Substitutions in a helical minibinder against an AHH domain-containing protein

A binder for this site has to cover exposed hydrophobic side chains while also accommodating nearby charged residues and backbone polar groups, which are costly to bury without a partner. The target is an AHH domain-containing protein from Lysinibacillus, and the binder is a 93-residue miniprotein. All structures here are models, so every effect on binding is a prediction rather than a measurement.

Target sequence: MDIFGLSRAPSQILAANLKKGGSKTAGHQAHHVIPTNVWKQYQTFFNDIGMGGLRDEAFNGMMIPSNPDTLKGSIFDFIHNTSHSAYNSNVMNRVGNIYAEFDNNLIDEKQARKQIRKLQM

Starting binder sequence: SSNDSPESIRIIIYTILSIVLILVKSGKSAEDIKNYLEKEREKYKKVPALEFFLSRLIIHTEGMSEEDADSVVEIFKVVGEKVIKRAELLASQ

Structure prediction before any mutation:
């Protein structure tokens, strides 16, 4: 947020945090590991486990080359082997499973945070 | 082989992960671990697979407790094998 209360887009905040952590940003674009739509769906869950404000932190992101020709056949292909919608659905299901364990008291807040962080690695 | 061969990348990744565990078990601070990893990232900045691997490792070892170190390193062996597989595929092209 700037001093006038204007919010930055989530990807701009994420990129700033990744740059602060030492990630290369020139010619790259910041991508959320847990997408913003998934985070919105589970916002109450993230609040309950003490992660509610952590959507745009560096550990929820990675810098990916912006140039489509560079991206094809690069080491980043594992990110782009899956359609955007299929990736989002997979992450939604994985977060949903962790939430279900937490909501059913099978895991506590600390264990849920660890599982979310494992997903983000 | 050179630093950018898949075989060299594997050796370098496993060496880095072993050193991270040694630093943790020796009682080194999170800042000491970060400084080591940043030095290695600079050393291998021309090797995309290693630069990527080290960038993620730096992010995910920040503030890492000693009790979590074995778990994080095991996860990063899996991350490393995915990176190595991609490097092998690129080398075959």
């Amino acid at each position: 947020m700037d001093i006038f209360g204007l919010s930055r887009a989530p990807s701009q905040i994420l990129a700033a945090n990744l740059k602060k952590g030492g990630s290369k940003t020139a010619g790259h674009q910041a991508h959320h590991v847990i997408p913003t739509n998934v985070w919105k769906q589970y916002q109450t869950f993230f609040n309950d486990i003490g992660m509610g404000g952590l959507r745009d932190e560096a550990f929820n992101g990675m810098m990916i080359p912006s140039n489509p020709d560079t991206l094809k056949g690069s080491i980043f292909d594992f990110i782009h082997n899956t359609s955007h919608s299929a990736y989002n659905s997979n992450v939604m299901n994985r977060v949903g499973n962790i939430y279900a364990e937490f909501d059913n008291n099978l895991i506590d807040e600390k264990q849920a945070r660890k599982q979310i962080r494992k997903l983000q690695m | 082989s050179s630093n950018d061969s898949p075989e060299s990348i594997r050796i370098i990744i496993y060496t880095i992960l072993s050193i991270v565990l040694i630093l943790v078990k020796s009682g080194k601070s999170a800042e000491d671990i970060k400084n080591y990893l940043e030095k290695e990232r600079e050393k291998y900045k021309k090797v995309p697979a290693l630069e990527f691997f080290l960038s993620r490792l730096i992010i995910h070892t920040e503030g890492m407790s000693e009790e979590d170190a074995d778990s994080v390193v095991e996860i990063f062996k899996v991350v490393g094998e995915k990176v190595i597989k991609r490097a092998e595929l690129l080398a075959s092209q």

In the starting model, binder helix 3 lies against target Ala58, Phe59, Met62, Ile75, Phe76 and Gln120. Helix 4 meets target Lys114, Lys118 and Met121 and extends to the stretch from Gly73 to Asp77. Each trial modifies the current lead, initially this design, and is compared with it.

In trial 1, H60F/L90F appears detrimental to predicted binding. Binder His60, in helix 3, packs against target Phe59, Gln120 and Met121 and hydrogen-bonds to the Gln120 backbone. Phenylalanine adds contact with target Arg117 but cannot make that bond. In helix 4, binder Phe90 keeps the leucine's contact with target Gly73 but loses Ser74. Either substitution could be responsible.

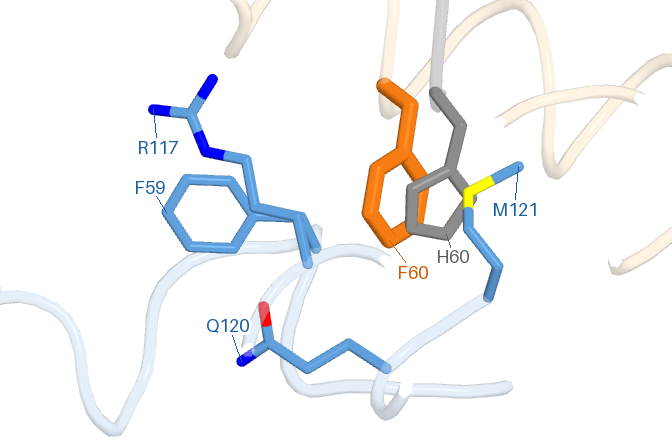
H60F beside target Phe59, Arg117, Gln120 and Met121, with the old side chain gray, the new one orange and target residues blue. Here and below, any dashes link polar atoms that lie close in one sampled model; the discussion ignores those that don't recur across predictions.

In trial 2, the R41N variant is predicted to bind about as well as the current lead. Binder Arg41, in helix 2, hydrogen-bonds to the backbone of target Gly22, which the shorter asparagine only grazes. That bond seems dispensable.

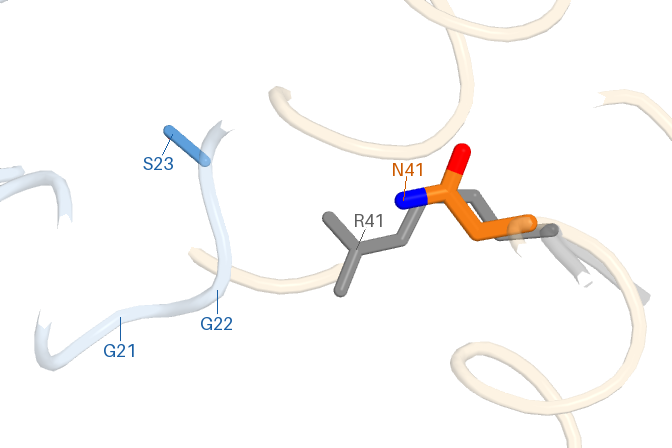
R41N beside target Gly21, Gly22 and Ser23.

In trial 3, A49F/F52L weakens the modeled interaction. In helix 3, binder Ala49 scarcely reaches target Ile75, while binder Phe52 packs against target Ile75 and Phe76. The variant cannot be placed reliably, leaving crowding at position 49 and lost aromatic packing at 52 as unresolved possibilities.

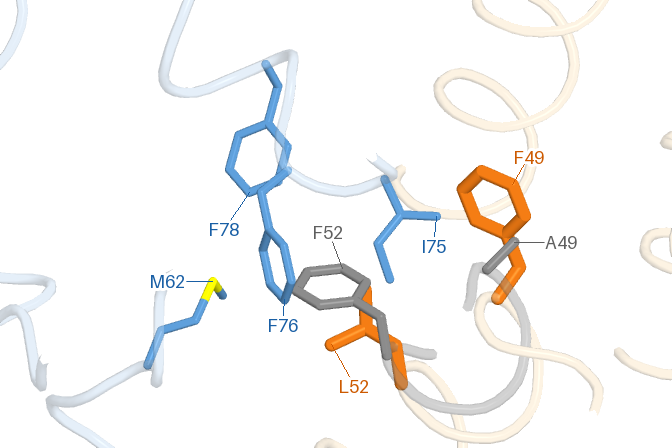
A49F/F52L beside target Met62, Ile75, Phe76 and Phe78.

In trial 4, E67D gives a predicted affinity that is essentially conserved. Binder Glu67, in helix 4, forms a salt bridge with target Lys114, whereas the shorter aspartate has no persistent partner. A new hydrogen bond from binder His60 to target Arg117 may compensate.

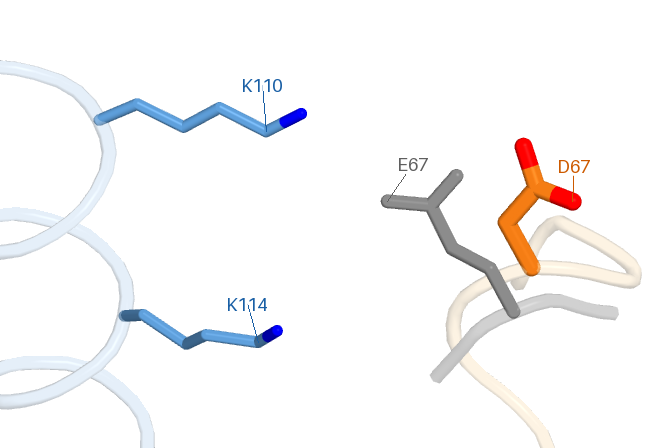
E67D beside target Lys110 and Lys114.

In trial 5, H60Q/R86N appears beneficial to predicted binding. Binder Gln60 exchanges the histidine's hydrogen bond to the target Gln120 backbone for one to the Phe59 backbone. In helix 4, binder Asn86 gives up the arginine's salt bridge with target Asp77, keeps contact with Ile75 and gains Phe78. The binder also shifts, so that its Met64, Glu66 and Ser71 engage target Arg117, Arg113 and Lys114, respectively, while the bond to target Gly22 disappears. The gain cannot be assigned to either substitution, and both enter the current lead.

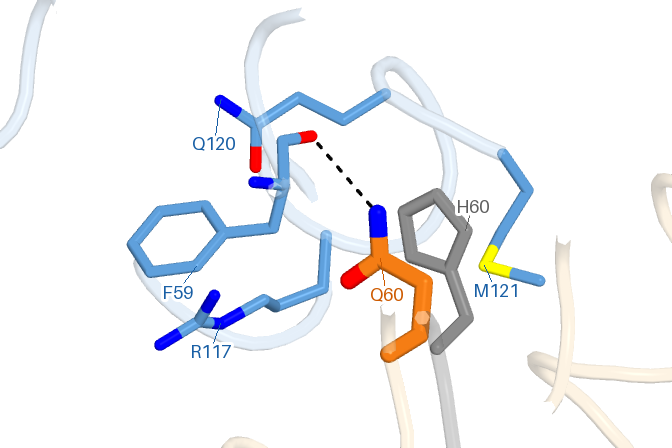
H60Q beside target Phe59, Arg117, Gln120 and Met121.

In trial 6, the I59E variant is predicted to bind far worse. Binder Ile59, in helix 3, packs against target Ala58 and Phe59, and the variant has no dependable docking position. A carboxylate probably loses hydration on this nonpolar surface without finding a countercharge.

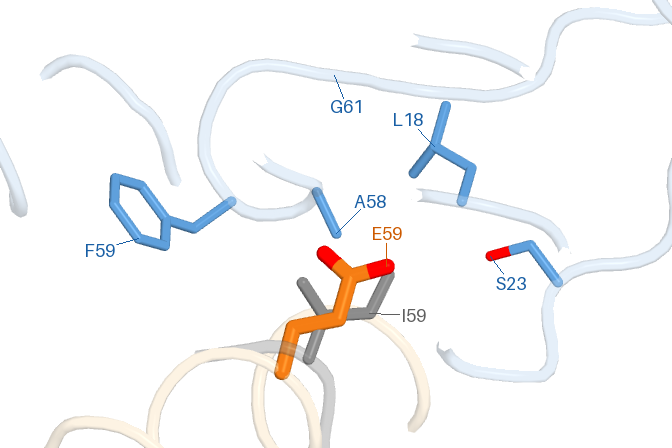
I59E overlaid on the earlier pose, with target Leu18, Ser23, Ala58, Phe59 and Gly61.

In trial 7, S71G greatly weakens the modeled interaction. Binder Ser71 hydrogen-bonds to target Lys114, and with glycine the binding geometry becomes uncertain. Beyond removing the hydroxyl, glycine may loosen helix 4, since its flexible backbone disfavors helices.

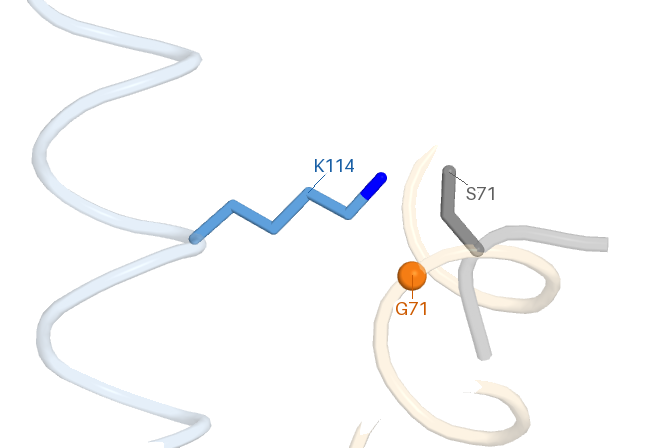
S71G overlaid on the earlier pose, with target Lys114.

In trial 8, F52W/L89I gives a predicted affinity that is severely compromised. Binder Phe52 now sits among target Met62, Ile75, Phe76 and Ile79, and binder Leu89, in helix 4, rests on target Phe78. No convincing complex emerges. Both substitutions remain hydrophobic, which suggests a problem of shape, from either the larger indole or the β-branched isoleucine.

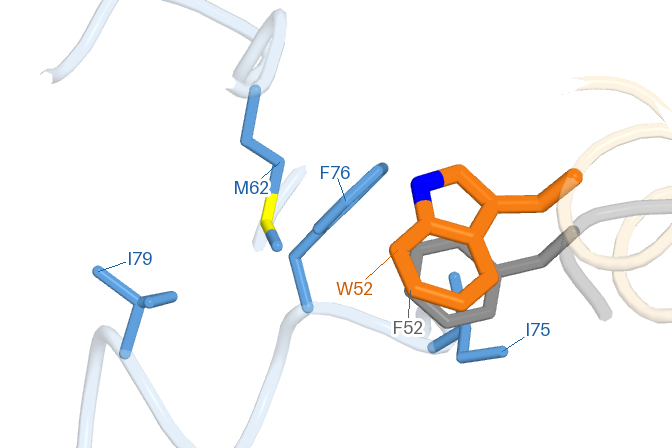
F52W beside target Met62, Ile75, Phe76 and Ile79.

In trial 9, N86Y appears favorable for predicted binding. Binder Tyr86 retains the asparagine's packing against target Ile75 and Phe78, adds Ser74, and hydrogen-bonds to the backbone of Gly73 and Ile75. A ring bearing a hydroxyl plausibly suits this mixture of nonpolar side chains and exposed backbone. Elsewhere, binder Asp68 pairs with target Lys110 as binder Glu66 releases target Arg113. This variant becomes the current lead.

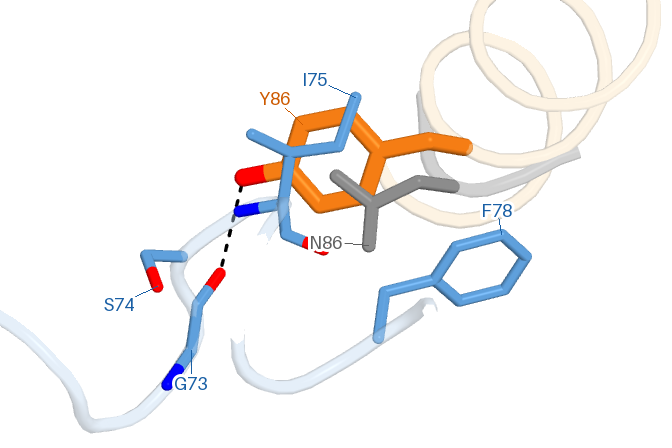
N86Y beside target Gly73, Ser74, Ile75 and Phe78.

In trial 10, the S71D variant is expected to bind about equally well. Binder Ser71 now only brushes target Lys114, while aspartate forms a salt bridge with it. The cost of dehydrating the charges may cancel their attraction. Serine stays.

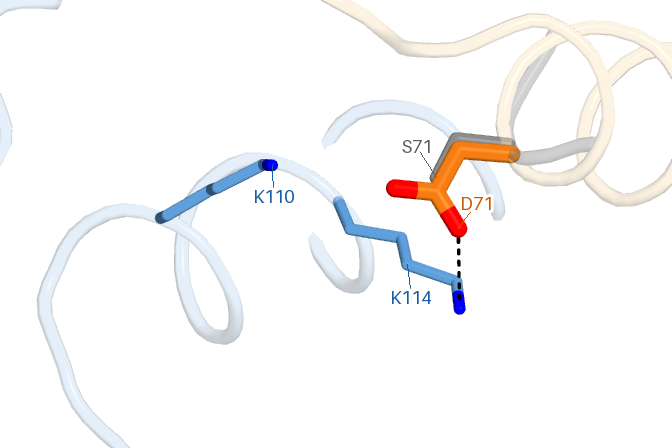
S71D beside target Lys110 and Lys114.

In trial 11, S65Q preserves the modeled interaction. Binder position 65 lies in the loop between helices 3 and 4, and neither polar side chain makes lasting contact with the target.

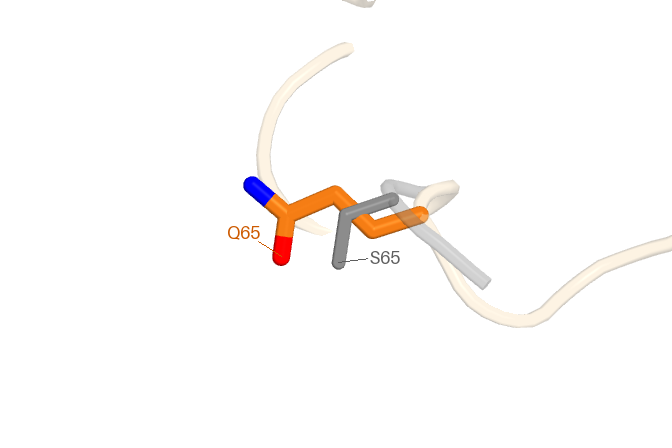
S65Q, with no target residue close enough to draw.

In trial 12, D70E gives a predicted affinity that is sharply reduced. Binder Asp70, in helix 4, has no consistent target partner in the current lead, yet lengthening it by one methylene leaves the binder's placement in doubt. The contacts do not explain this result.

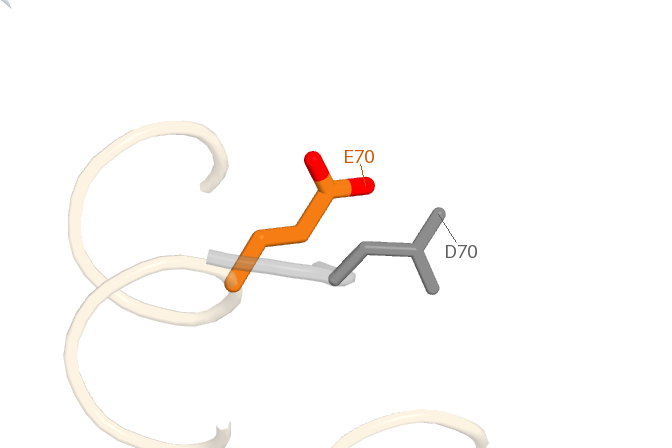
D70E overlaid on the earlier pose, with no target residue close enough to draw.

In trial 13, S71D/K85E appears harmful to predicted binding. Binder Asp71 again pairs with target Lys114, and Glu85, in helix 4, packs against target Phe78 as the lysine does. Binder Gln60 also moves from target Phe59 to Arg117. Because S71D alone is neutral, K85E is implicated, at least in this combination. A carboxylate may suit the aromatic neighbor less well than lysine's long, positively charged chain.

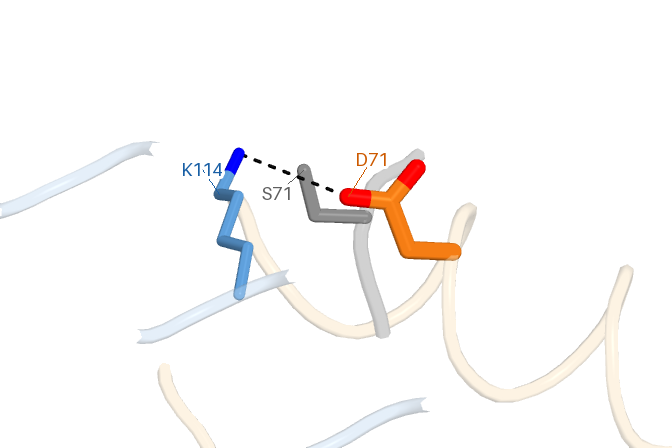
S71D beside target Lys114.

In trial 14, the R56M/I59E variant is predicted to bind much more weakly. Binder Arg56, in helix 3, hydrogen-bonds to the backbone of target Gly61 and Gln120 and packs against Met62, while binder Ile59 covers target Ala58 and Phe59. The variant's position is unresolved. Since I59E alone was very damaging in an earlier lead, this pair says little about R56M.

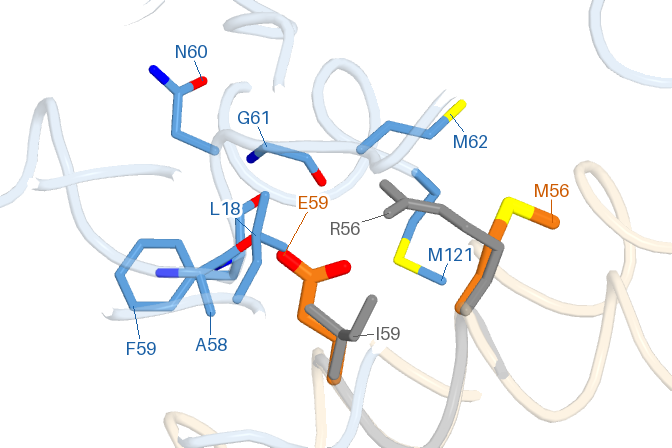
R56M/I59E overlaid on the earlier pose, with target Leu18, Ala58, Phe59, Asn60, Gly61, Met62 and Met121.

In trial 15, I75E/F76Y weakens the modeled interaction. Binder Ile75, in helix 4, packs against target Lys114, Arg117, Lys118 and Met121. Glutamate keeps only Lys118 and Met121 and forms no salt bridge, while binder Tyr76 touches target Met121 as the phenylalanine does. Lost packing along the nonpolar stems of the basic residues is a plausible cause, although the added tyrosine hydroxyl could also contribute.

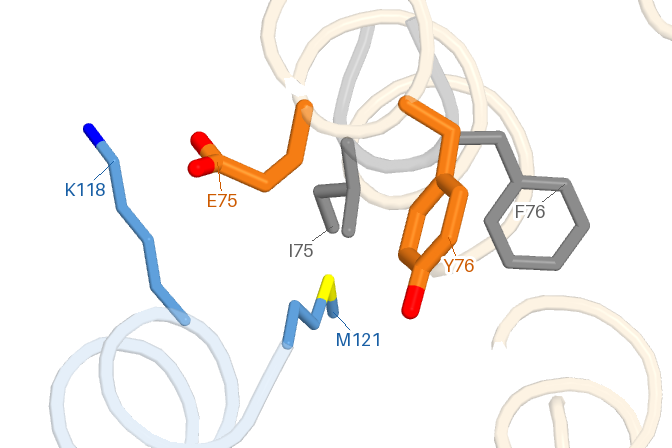
I75E/F76Y beside target Lys118 and Met121, with the old binder overlaid on the new pose.

In trial 16, R56M alone gives a predicted affinity that is greatly diminished, and the model yields no trustworthy arrangement. Methionine could in principle pack against target Met62, but it cannot replace the arginine's hydrogen bonds to the target Gly61 and Gln120 backbone. Length and hydrophobicity seem insufficient here.

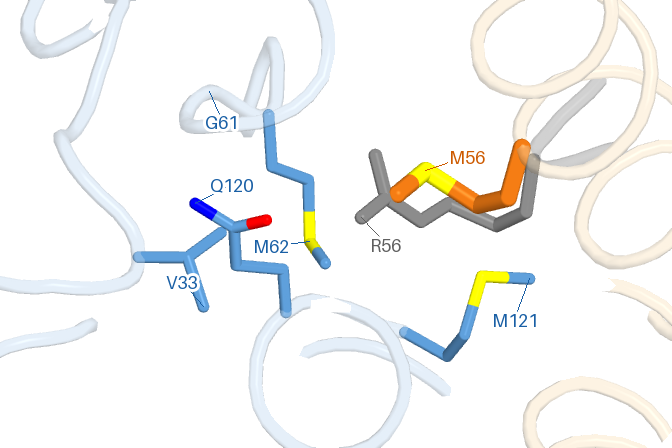
R56M overlaid on the earlier pose, with target Val33, Gly61, Met62, Gln120 and Met121.

In trial 17, R56E appears strongly detrimental to predicted binding, again without a well-defined complex. Glutamate is polar, but it is shorter than arginine and accepts hydrogen bonds instead of donating them. Together with R56M, this suggests that the target's backbone carbonyls call for a long donor side chain.

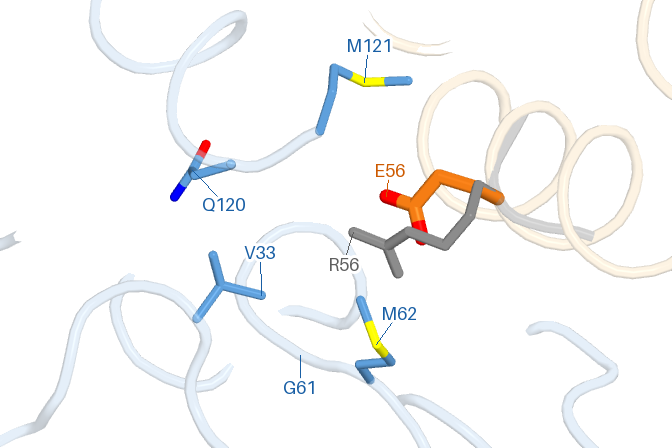
R56E overlaid on the earlier pose, with target Val33, Gly61, Met62, Gln120 and Met121.

In trial 18, the L57A variant is predicted to bind better. At this helix 3 position, leucine and alanine both make only marginal contact with target Met121, so direct contacts do not explain the gain. The smaller residue may let the helices settle differently. Binder Gln60 switches its hydrogen bond from target Phe59 to Arg117, and the backbone bond gained between binder Glu67 and target Lys110 comes with a close approach to the like-charged target Glu109. The substitution is retained.

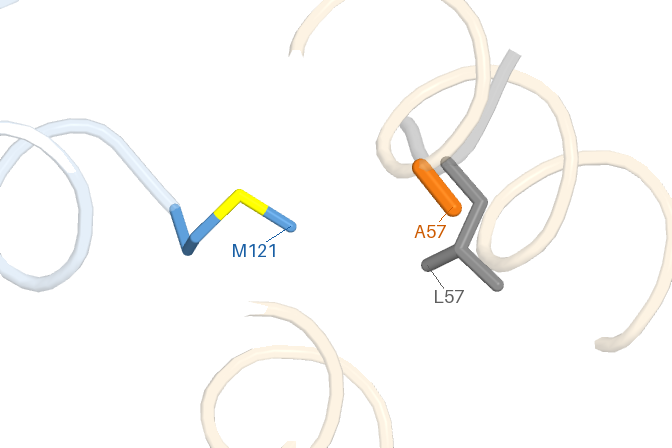
L57A beside target Met121.

The best design overall carries L57A/H60Q/R86Y relative to the start. It is predicted to bind far better than the starting binder, with a confidently modeled interface.

Final binder sequence: SSNDSPESIRIIIYTILSIVLILVKSGKSAEDIKNYLEKEREKYKKVPALEFFLSRAIIQTEGMSEEDADSVVEIFKVVGEKVIKYAELLASQ

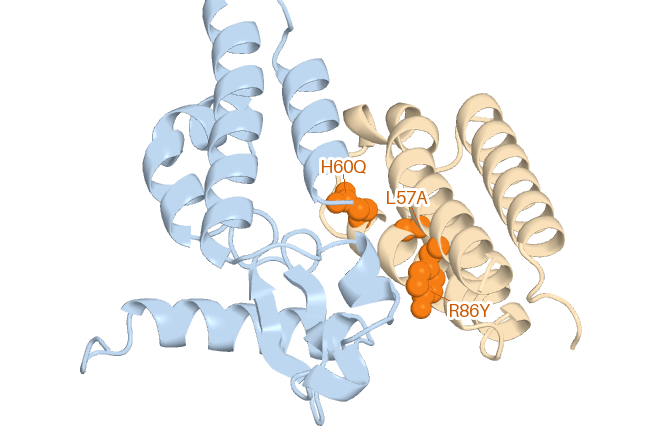
The final complex, with the target pale blue, the binder pale orange and side chains that differ from the start as orange spheres.

The predictions favor a binder whose helix 3 offers arginine at 56 to the target Gly61 and Gln120 backbone, and hydrophobic isoleucine at 59 to target Ala58 and Phe59. They also favor a small residue at 57 and, on evidence from paired substitutions only, phenylalanine at 52 and glutamine at 60. On helix 4, tyrosine at 86 serves both the backbone and the side chains of the target's Gly73 to Phe78 stretch. Binder Lys85 and Leu89 cover target Phe78, and binder Ile75 lies against target Met121 and its basic neighbors.

In the final model, binder Glu67, Asp68, Asp70 and Glu74 pair with target Lys110, Arg113, Lys114 and Lys118, although the individual salt bridges altered at 67 and 71 make little predicted difference. Binder positions 41 and 65 also seem tolerant. The models argue against methionine or glutamate at 56, glutamate at 59 or 70, and glycine at 71 and, less certainly, against acidic residues at 75 and 85.